# Questions and answers on a nanobody for WrbA

The target is the multimeric flavodoxin WrbA from Deinococcus, possibly a single domain of it.

Target sequence: MHHVLFLVASARQDGNTEQIARLTAQGLPEGTGTSWVRLRDYPLPPFEDQRHTTDVYPWPEGAAETLLDVTLAASDIAFVAPVYWYSVPTDLKRYLDEWSAWLRVPGLQFKEQMQDKHFWTIANSAGKPEHAQPMLESLRLCAHYFGARVMGELLGNGSKPGDALNDPAVSAAAQRFFRTHLPAAEAREG

Starting nanobody sequence: EVQLVESGGGLVQPGGSLRLSCAASGGTIRHFQAGWFRQAPGKEREFVAAIIAVLGDTAYADSVKGRFTISADNSKNTAYLQMNSLKPEDTAVYYCAKILTPSNIDWGQGTLVTVSS

Predicted structure:
Amino acid sequence: MHHVLFLVASARQDGNTEQIARLTAQGLPEGTGTSWVRLRDYPLPPFEDQRHTTDVYPWPEGAAETLLDVTLAASDIAFVAPVYWYSVPTDLKRYLDEWSAWLRVPGLQFKEQMQDKHFWTIANSAGKPEHAQPMLESLRLCAHYFGARVMGELLGNGSKPGDALNDPAVSAAAQRFFRTHLPAAEAREG
Amino acid sequence: EVQLVESGGGLVQPGGSLRLSCAASGGTIRHFQAGWFRQAPGKEREFVAAIIAVLGDTAYADSVKGRFTISADNSKNTAYLQMNSLKPEDTAVYYCAKILTPSNIDWGQGTLVTVSS
Repeated sequence: MHHVLFLVASARQDGNTEQIARLTAQGLPEGTGTSWVRLRDYPLPPFEDQRHTTDVYPWPEGAAETLLDVTLAASDIAFVAPVYWYSVPTDLKRYLDEWSAWLRVPGLQFKEQMQDKHFWTIANSAGKPEHAQPMLESLRLCAHYFGARVMGELLGNGSKPGDALNDPAVSAAAQRFFRTHLPAAEAREG
Repeated sequence: EVQLVESGGGLVQPGGSLRLSCAASGGTIRHFQAGWFRQAPGKEREFVAAIIAVLGDTAYADSVKGRFTISADNSKNTAYLQMNSLKPEDTAVYYCAKILTPSNIDWGQGTLVTVSS
């Protein structure tokens, strides 16, 4: 059964991007689990690159441990990110930077555990659609590094809170977003 | 490699309750979606419930919603399925599962639950 981790990086609760994401979740197949993680609620310090000061990274603790655990446990990762200056918001970038540490935790095998996960992006840009493309491409490259699959991308166009869902095309696309791309999978016998 | 050992199956009358346990070893339950599937004779294995243990988020098949509760105890590295208001159609072999993706599931050996008078 799929489990979708929604990583919410928006700077404002109930903003356009999160509203779009909540609507997409209503279209998930029956029995699909969800976790909603607002990255702001799991504060990470600025990333420190310790490759030249230690050979061994410790197992993460606190907020980083929770983020690692839920990242590993989910089959699907949905980035819920408005476009800020053609890029990911700060909180999402801090989360992505931690992947560099997780790659170096002995025994974790983070790259191997991320392989074959499904990546989704739910974004919002008040400007032209091309303004979102650098952010979308950066996330696609992250997926490709791990051998994860980019399953779908949804781009809203709202400026003020609530604007994105007033667009019938965005609302309709959101409601079918996962159903169009997420086939039912059969359980394997062990 | 994570190994899963189910326990708690047995014979129970309709309307009764049973609690299944799934003890994990060789890995931590926090790092995967733990689930329960079941297979009645002559039927395909079907999803029952799943949990993301670190956050406690759950999912249920419609046929068991309101009657079954999945939970996890991270300190015991164990997932539980509390089954209430049991019906004869709940009779099946129940499998604990480590769910990596819908197409990549590691199974326990199963425990039989029989609901009959």

Every structure and every binding outcome described here is computed; nothing has been measured.

## I105G

I105 sits in CDR3 of the binder (residues are counted straight along each chain), where its side chain packs against the target's A187. The swap to glycine takes that side chain away. Where does the mutant land relative to the parent, which for now is the starting design?

Well below it, by prediction. The modelled complex no longer settles into a pose that can be trusted, so no new contacts can be read. A likely reason is the lost greasy surface: glycine has nothing to offer A187.

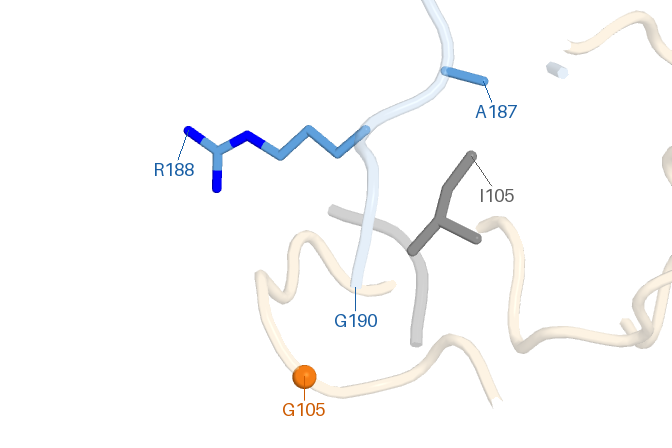
I105G laid onto the parent's pose, near the target's A187, R188 and G190, with the old side chain gray, the new one orange and the target's residues blue. Dashes in these pictures mark polar contacts in a single prediction; the description keeps to bonds found in a majority of the models.

## F32S

The binder's F32, in CDR1, makes only slight contact with the target's A73. Serine is smaller and polar. Is this swap harmful or helpful?

Harmful, apparently, and the predicted loss is large. The mutant's placement on the target is unreliable. Such a light contact with A73 doesn't explain so big a drop, and the cause stays open.

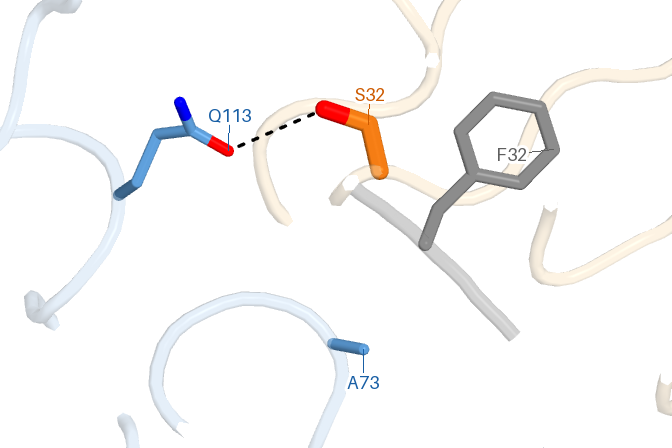
F32S in close-up, with the target's A73 and Q113.

## I52V and L55Q

Two CDR2 residues of the binder change together. I52 packs on the target's H3 and A73, while L55 packs on the target's V70. Valine is a slightly shorter greasy side chain than isoleucine; glutamine replaces a greasy leucine with a polar group. Does the pair improve complementarity at the interface with the target?

No, predicted binding worsens, and by a lot. The model finds no dependable arrangement for the complex. Putting a polar group by V70 and trimming the side chain near A73 could both hurt, but this mutant can't say how much either swap matters.

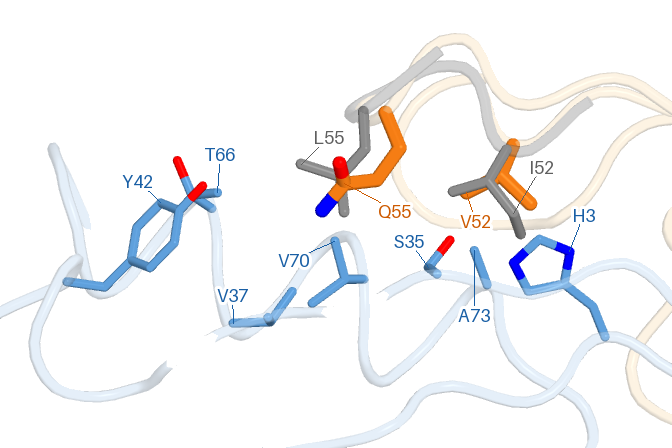
I52V and L55Q in close-up, with the target's H3, S35, V37, Y42, T66, V70 and A73.

## I52A

Here I52 changes alone. The parent is still the starting design, so the isoleucine still packs on the target's H3 and A73. Alanine stays nonpolar but is much smaller. Where does this mutant land relative to the parent?

Far below it in the prediction, again without a pose worth trusting. Since alanine is nonpolar too, the likely problem is size: it leaves less surface to cover H3 and A73.

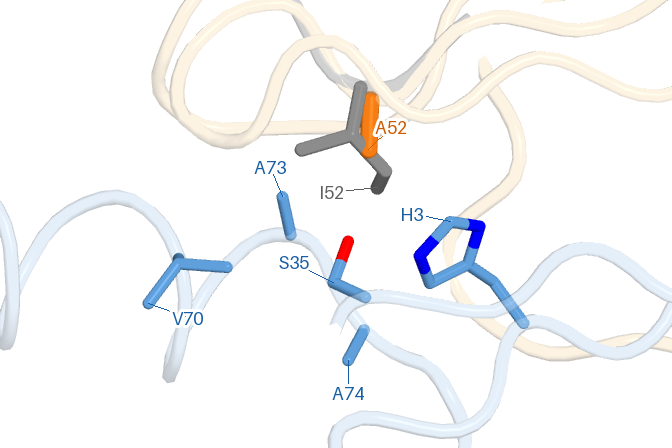
I52A laid onto the parent's pose, near the target's H3, S35, V70, A73 and A74.

## P102A

P102, in the binder's CDR3, packs against the target's M1 and H2. The swap to alanine keeps the position nonpolar but makes the side chain smaller. Is it harmful or helpful?

Harmful, apparently, with a large predicted loss. The computed complex becomes too uncertain to list contacts. Less nonpolar surface against M1 and H2 is a plausible reason.

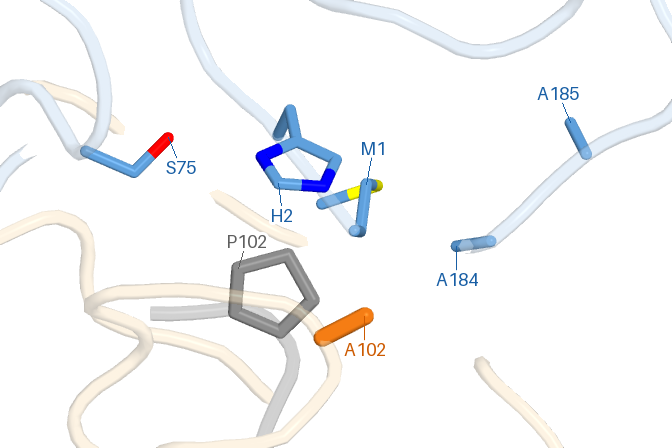
P102A in close-up, with the target's M1, H2, S75, A184 and A185.

## F32R

F32 of the binder comes up again, with its slight contact to the target's A73. This time the replacement is arginine, which is long and positively charged. Does the swap improve complementarity at the interface?

No, predicted binding is much worse, and the binder's position on the target can't be pinned down. As with serine at this position, the parent's contacts are too light to account for the size of the loss.

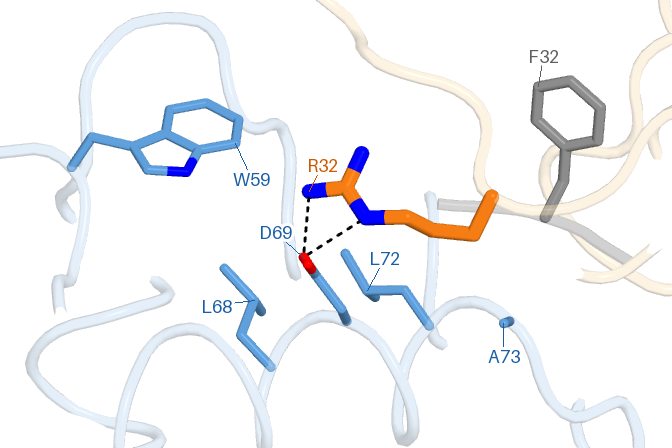
F32R in close-up, with the target's W59, L68, D69, L72 and A73.

## Q33L and L100R

Two binder loops change at once. In CDR1, Q33 packs on the target's H3, and its side chain hydrogen-bonds to the backbone of M1. In CDR3, L100 only grazes the target's S75. The swaps put a greasy leucine at 33 and a charged arginine at 100. Where does the double mutant land relative to the parent?

Far above it, by prediction, so it becomes the new parent. L33 still packs on H3, and the binder's backbone there now hydrogen-bonds with the backbone of A73. The R100 side chain packs on Q113 and hydrogen-bonds to the backbone of E112 and Q113. A long, polar side chain probably suits that exposed backbone better than leucine does, but the two swaps arrive together, so the gain can't be divided between them.

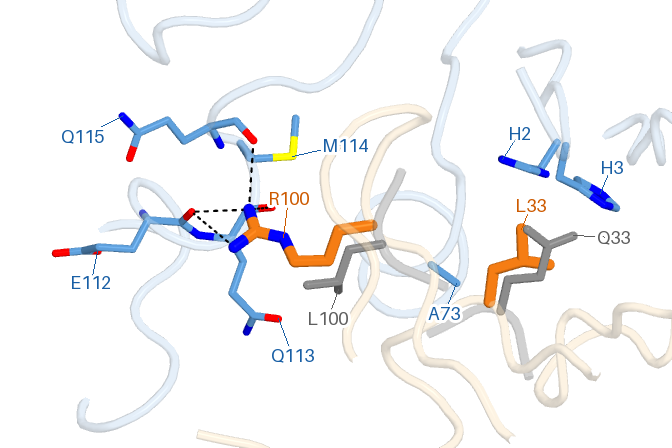
Q33L and L100R in close-up, with the target's H2, H3, A73, E112, Q113, M114 and Q115.

## R30P

The parent now carries L33 and R100. Its R30, in CDR1, forms a salt bridge with the target's D69. Proline has no charge and a short, nonpolar side chain. Is the swap harmful or helpful?

Harmful, apparently, and the predicted drop is large. No reliable pose comes out of the modelling. The simplest inference is that D69 loses a positively charged partner.

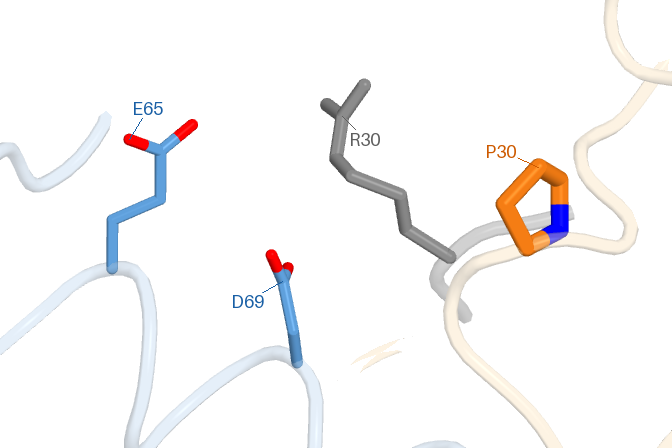
R30P laid onto the parent's pose, near the target's E65 and D69.

## A59Y

A59, in the binder's CDR2, lightly touches the target's G31, T32 and G33. Tyrosine brings a large aromatic ring to this spot. Does it improve complementarity at the interface?

No, predicted binding worsens greatly, and the model is unsure where the binder sits. A bulky ring may simply be too big for a place where alanine already touches the target.

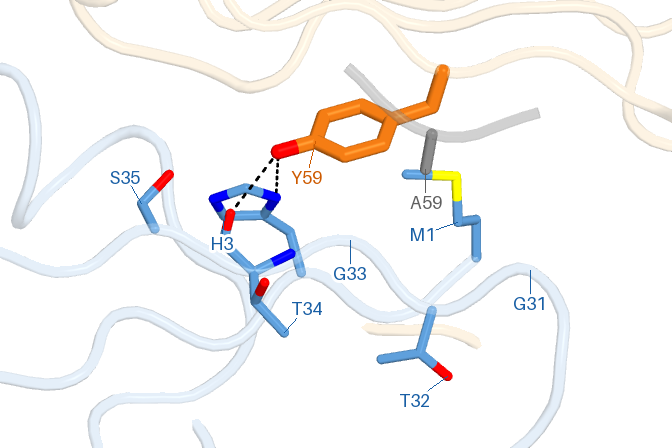
A59Y in close-up, with the target's M1, H3, G31, T32, G33, T34 and S35.

## H31R

H31 is a CDR1 residue of the binder. It packs on the target's W59, D69 and L72 and hydrogen-bonds to D69. Arginine is longer and carries a full positive charge. Where does the mutant land relative to the parent?

Above it, in a clear predicted improvement, and R31 joins L33 and R100 in the new parent. The arginine keeps the packing on W59, D69 and L72 and now forms a salt bridge with D69. A firm positive charge facing an aspartate is the likely advantage over histidine, which is mostly neutral at ordinary pH.

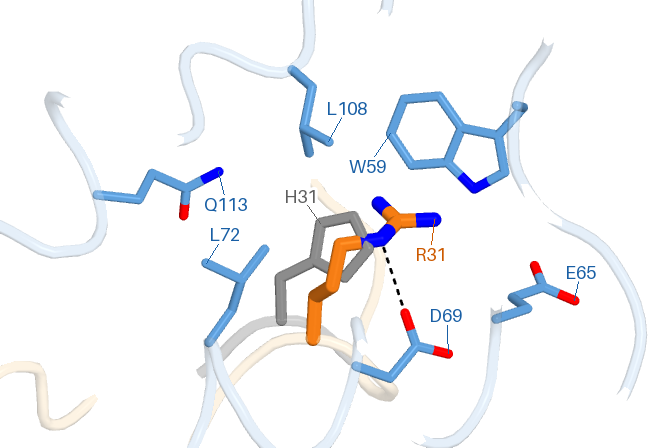
H31R in close-up, with the target's W59, E65, D69, L72, L108 and Q113.

## V54A

V54, in the binder's CDR2, packs on the target's T66, D69 and V70. Alanine trims it to a smaller nonpolar side chain. Is that harmful or helpful?

Neither, apparently: the mutant is predicted to bind about as well as the parent, which stays in place. A54 retains only faint contact with D69 and V70, and T66 is no longer touched. The packing by V54 therefore seems to contribute little that the rest of the interface can't cover.

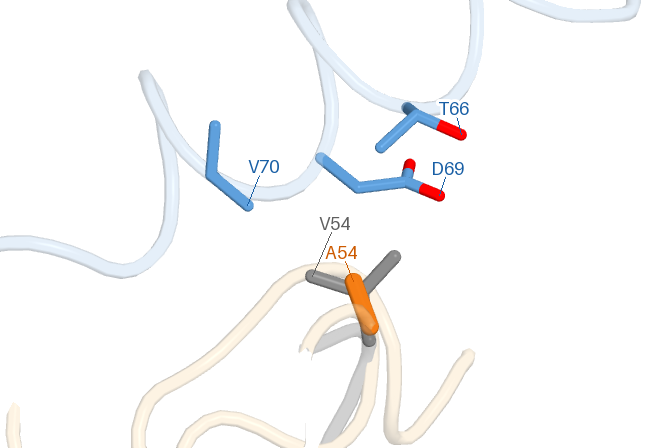
V54A in close-up, with the target's T66, D69 and V70.

## D57N

The binder's D57, also in CDR2, packs on the target's S35 and hydrogen-bonds to it. Asparagine is nearly the same size but has no negative charge. Does this swap improve complementarity?

No, predicted binding is far worse. Yet N57 keeps the packing and the hydrogen bond to S35, and its side chain adds a hydrogen bond to the backbone of T34. The listed contacts thus fail to explain the result. Loss of the negative charge is the obvious chemical difference, but how it would matter isn't clear.

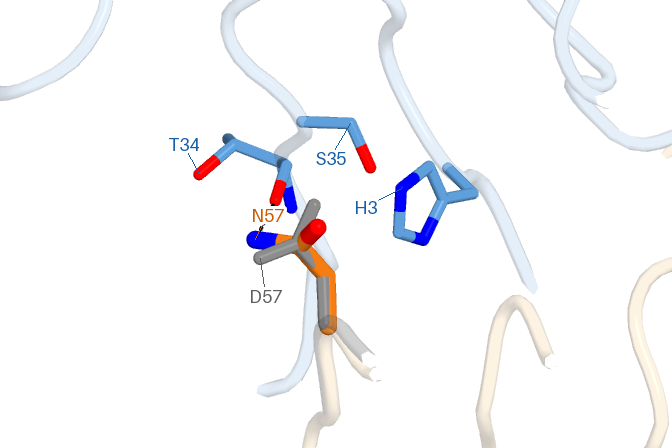
D57N in close-up, with the target's H3, T34 and S35.

## R31F

In the current parent, R31 of the binder packs on the target's W59, D69 and L72 and forms a salt bridge with D69. Phenylalanine is greasy, aromatic and uncharged. Where does the mutant land relative to the parent?

Far below it, by prediction. The binder takes up a different pose, in which F31 packs on S35, D69, V70 and A73. It finds plenty to touch, but it can't pair with the charge on D69, which is probably part of the cost.

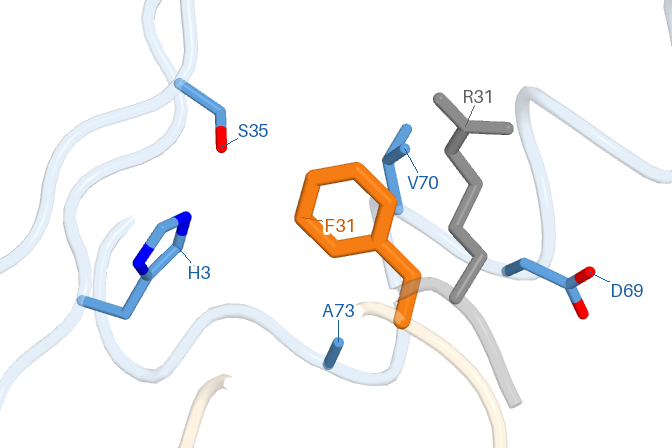
R31F in its new pose with the old binder laid onto it, near the target's S35, H3, D69, V70 and A73.

## F32T

F32 still only brushes the target's A73. Threonine is smaller, with a polar hydroxyl group. Is this swap harmful or helpful?

Neither, apparently; predicted binding is about level, and the parent is kept. T32 touches A73 just as lightly as F32 did, which fits a swap that changes little at the interface.

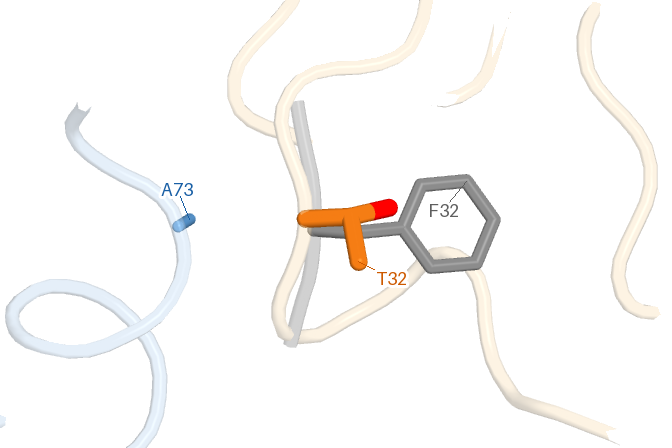
F32T in close-up, with the target's A73.

## R31Y

R31 of the binder, with its packing on the target's W59, D69 and L72 and its salt bridge to D69, is swapped for tyrosine. This ring is aromatic like phenylalanine but carries a hydroxyl group. Does it improve complementarity?

No, predicted binding is much worse, and the modelled pose can't be relied on. Tyrosine is normally uncharged, so the likely loss is again the positive partner for D69.

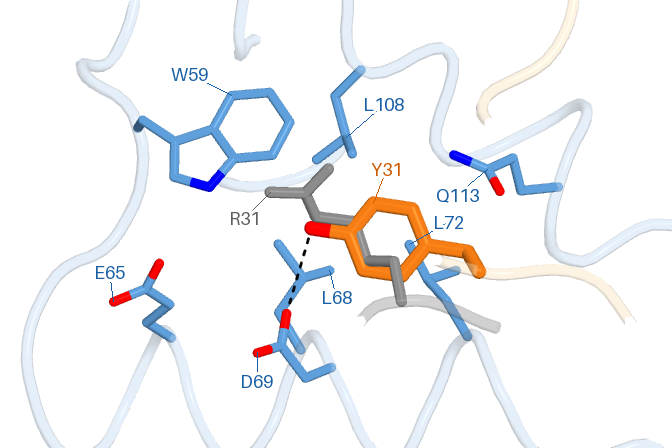
R31Y in close-up, with the target's W59, E65, L68, D69, L72, L108 and Q113.

## I99G

I99, in the binder's CDR3, makes light contact with the target's M1 and A73. Glycine removes the whole side chain. Where does the mutant land relative to the parent?

Above it, a clear gain by prediction, so G99 is carried forward. G99 itself still only skims M1 and A73; the changes lie elsewhere. The binder's A50 now packs on M1, T101 packs on D116, and the backbone of R100 hydrogen-bonds to K117, while P102 gives up its packing on M1. Less bulk at 99 may let its neighbors sit closer to the target.

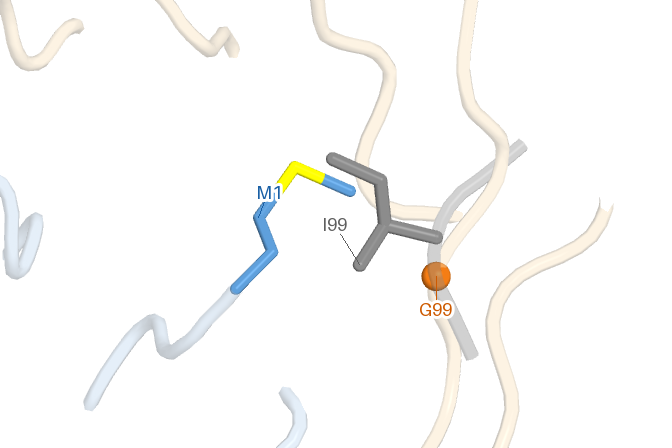
I99G in close-up, with the target's M1.

## Which design comes out on top?

The best design overall is the I99G mutant, which carries H31R, Q33L, I99G and L100R. It is predicted to bind far better than the starting design, and its modelled interface is confident.

Final nanobody sequence: EVQLVESGGGLVQPGGSLRLSCAASGGTIRRFLAGWFRQAPGKEREFVAAIIAVLGDTAYADSVKGRFTISADNSKNTAYLQMNSLKPEDTAVYYCAKGRTPSNIDWGQGTLVTVSS

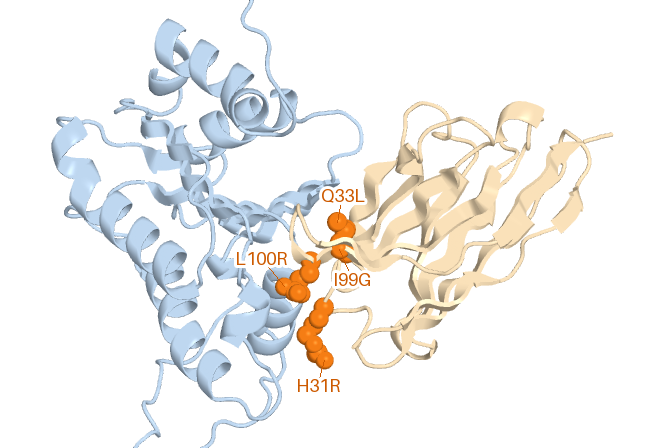
The whole final complex, with the target pale blue, the binder pale orange, and the side chains that differ from the start shown as orange spheres.

## What does this target want from a binder?

The predictions favor positive charge facing the target's D69. Binder positions 30 and 31 both supply it as arginine; proline at 30 and either aromatic ring tried at 31 fare much worse.

They also favor greasy side chains of sufficient size over the target's H3 and A73. Isoleucine at 52 fits this, since alanine there is costly; valine was tried only alongside L55Q, so its own effect is unknown. Proline at 102 is likewise preferred to alanine. Isoleucine at 105 beats glycine in the starting design, though its contact with A187 is absent from the final interface.

Leucine at 33 and arginine at 100 are favored as a pair, with R100 reaching the backbone near Q113. Small residues suit two places: glycine at 99 and alanine, not tyrosine, at 59. Aspartate at 57 is best kept, for reasons the contacts don't reveal.

Position 54 tolerates trimming. Position 32 is harder to read: serine and arginine fail in the starting design, while threonine holds level in a later parent, so the background may matter as much as the residue.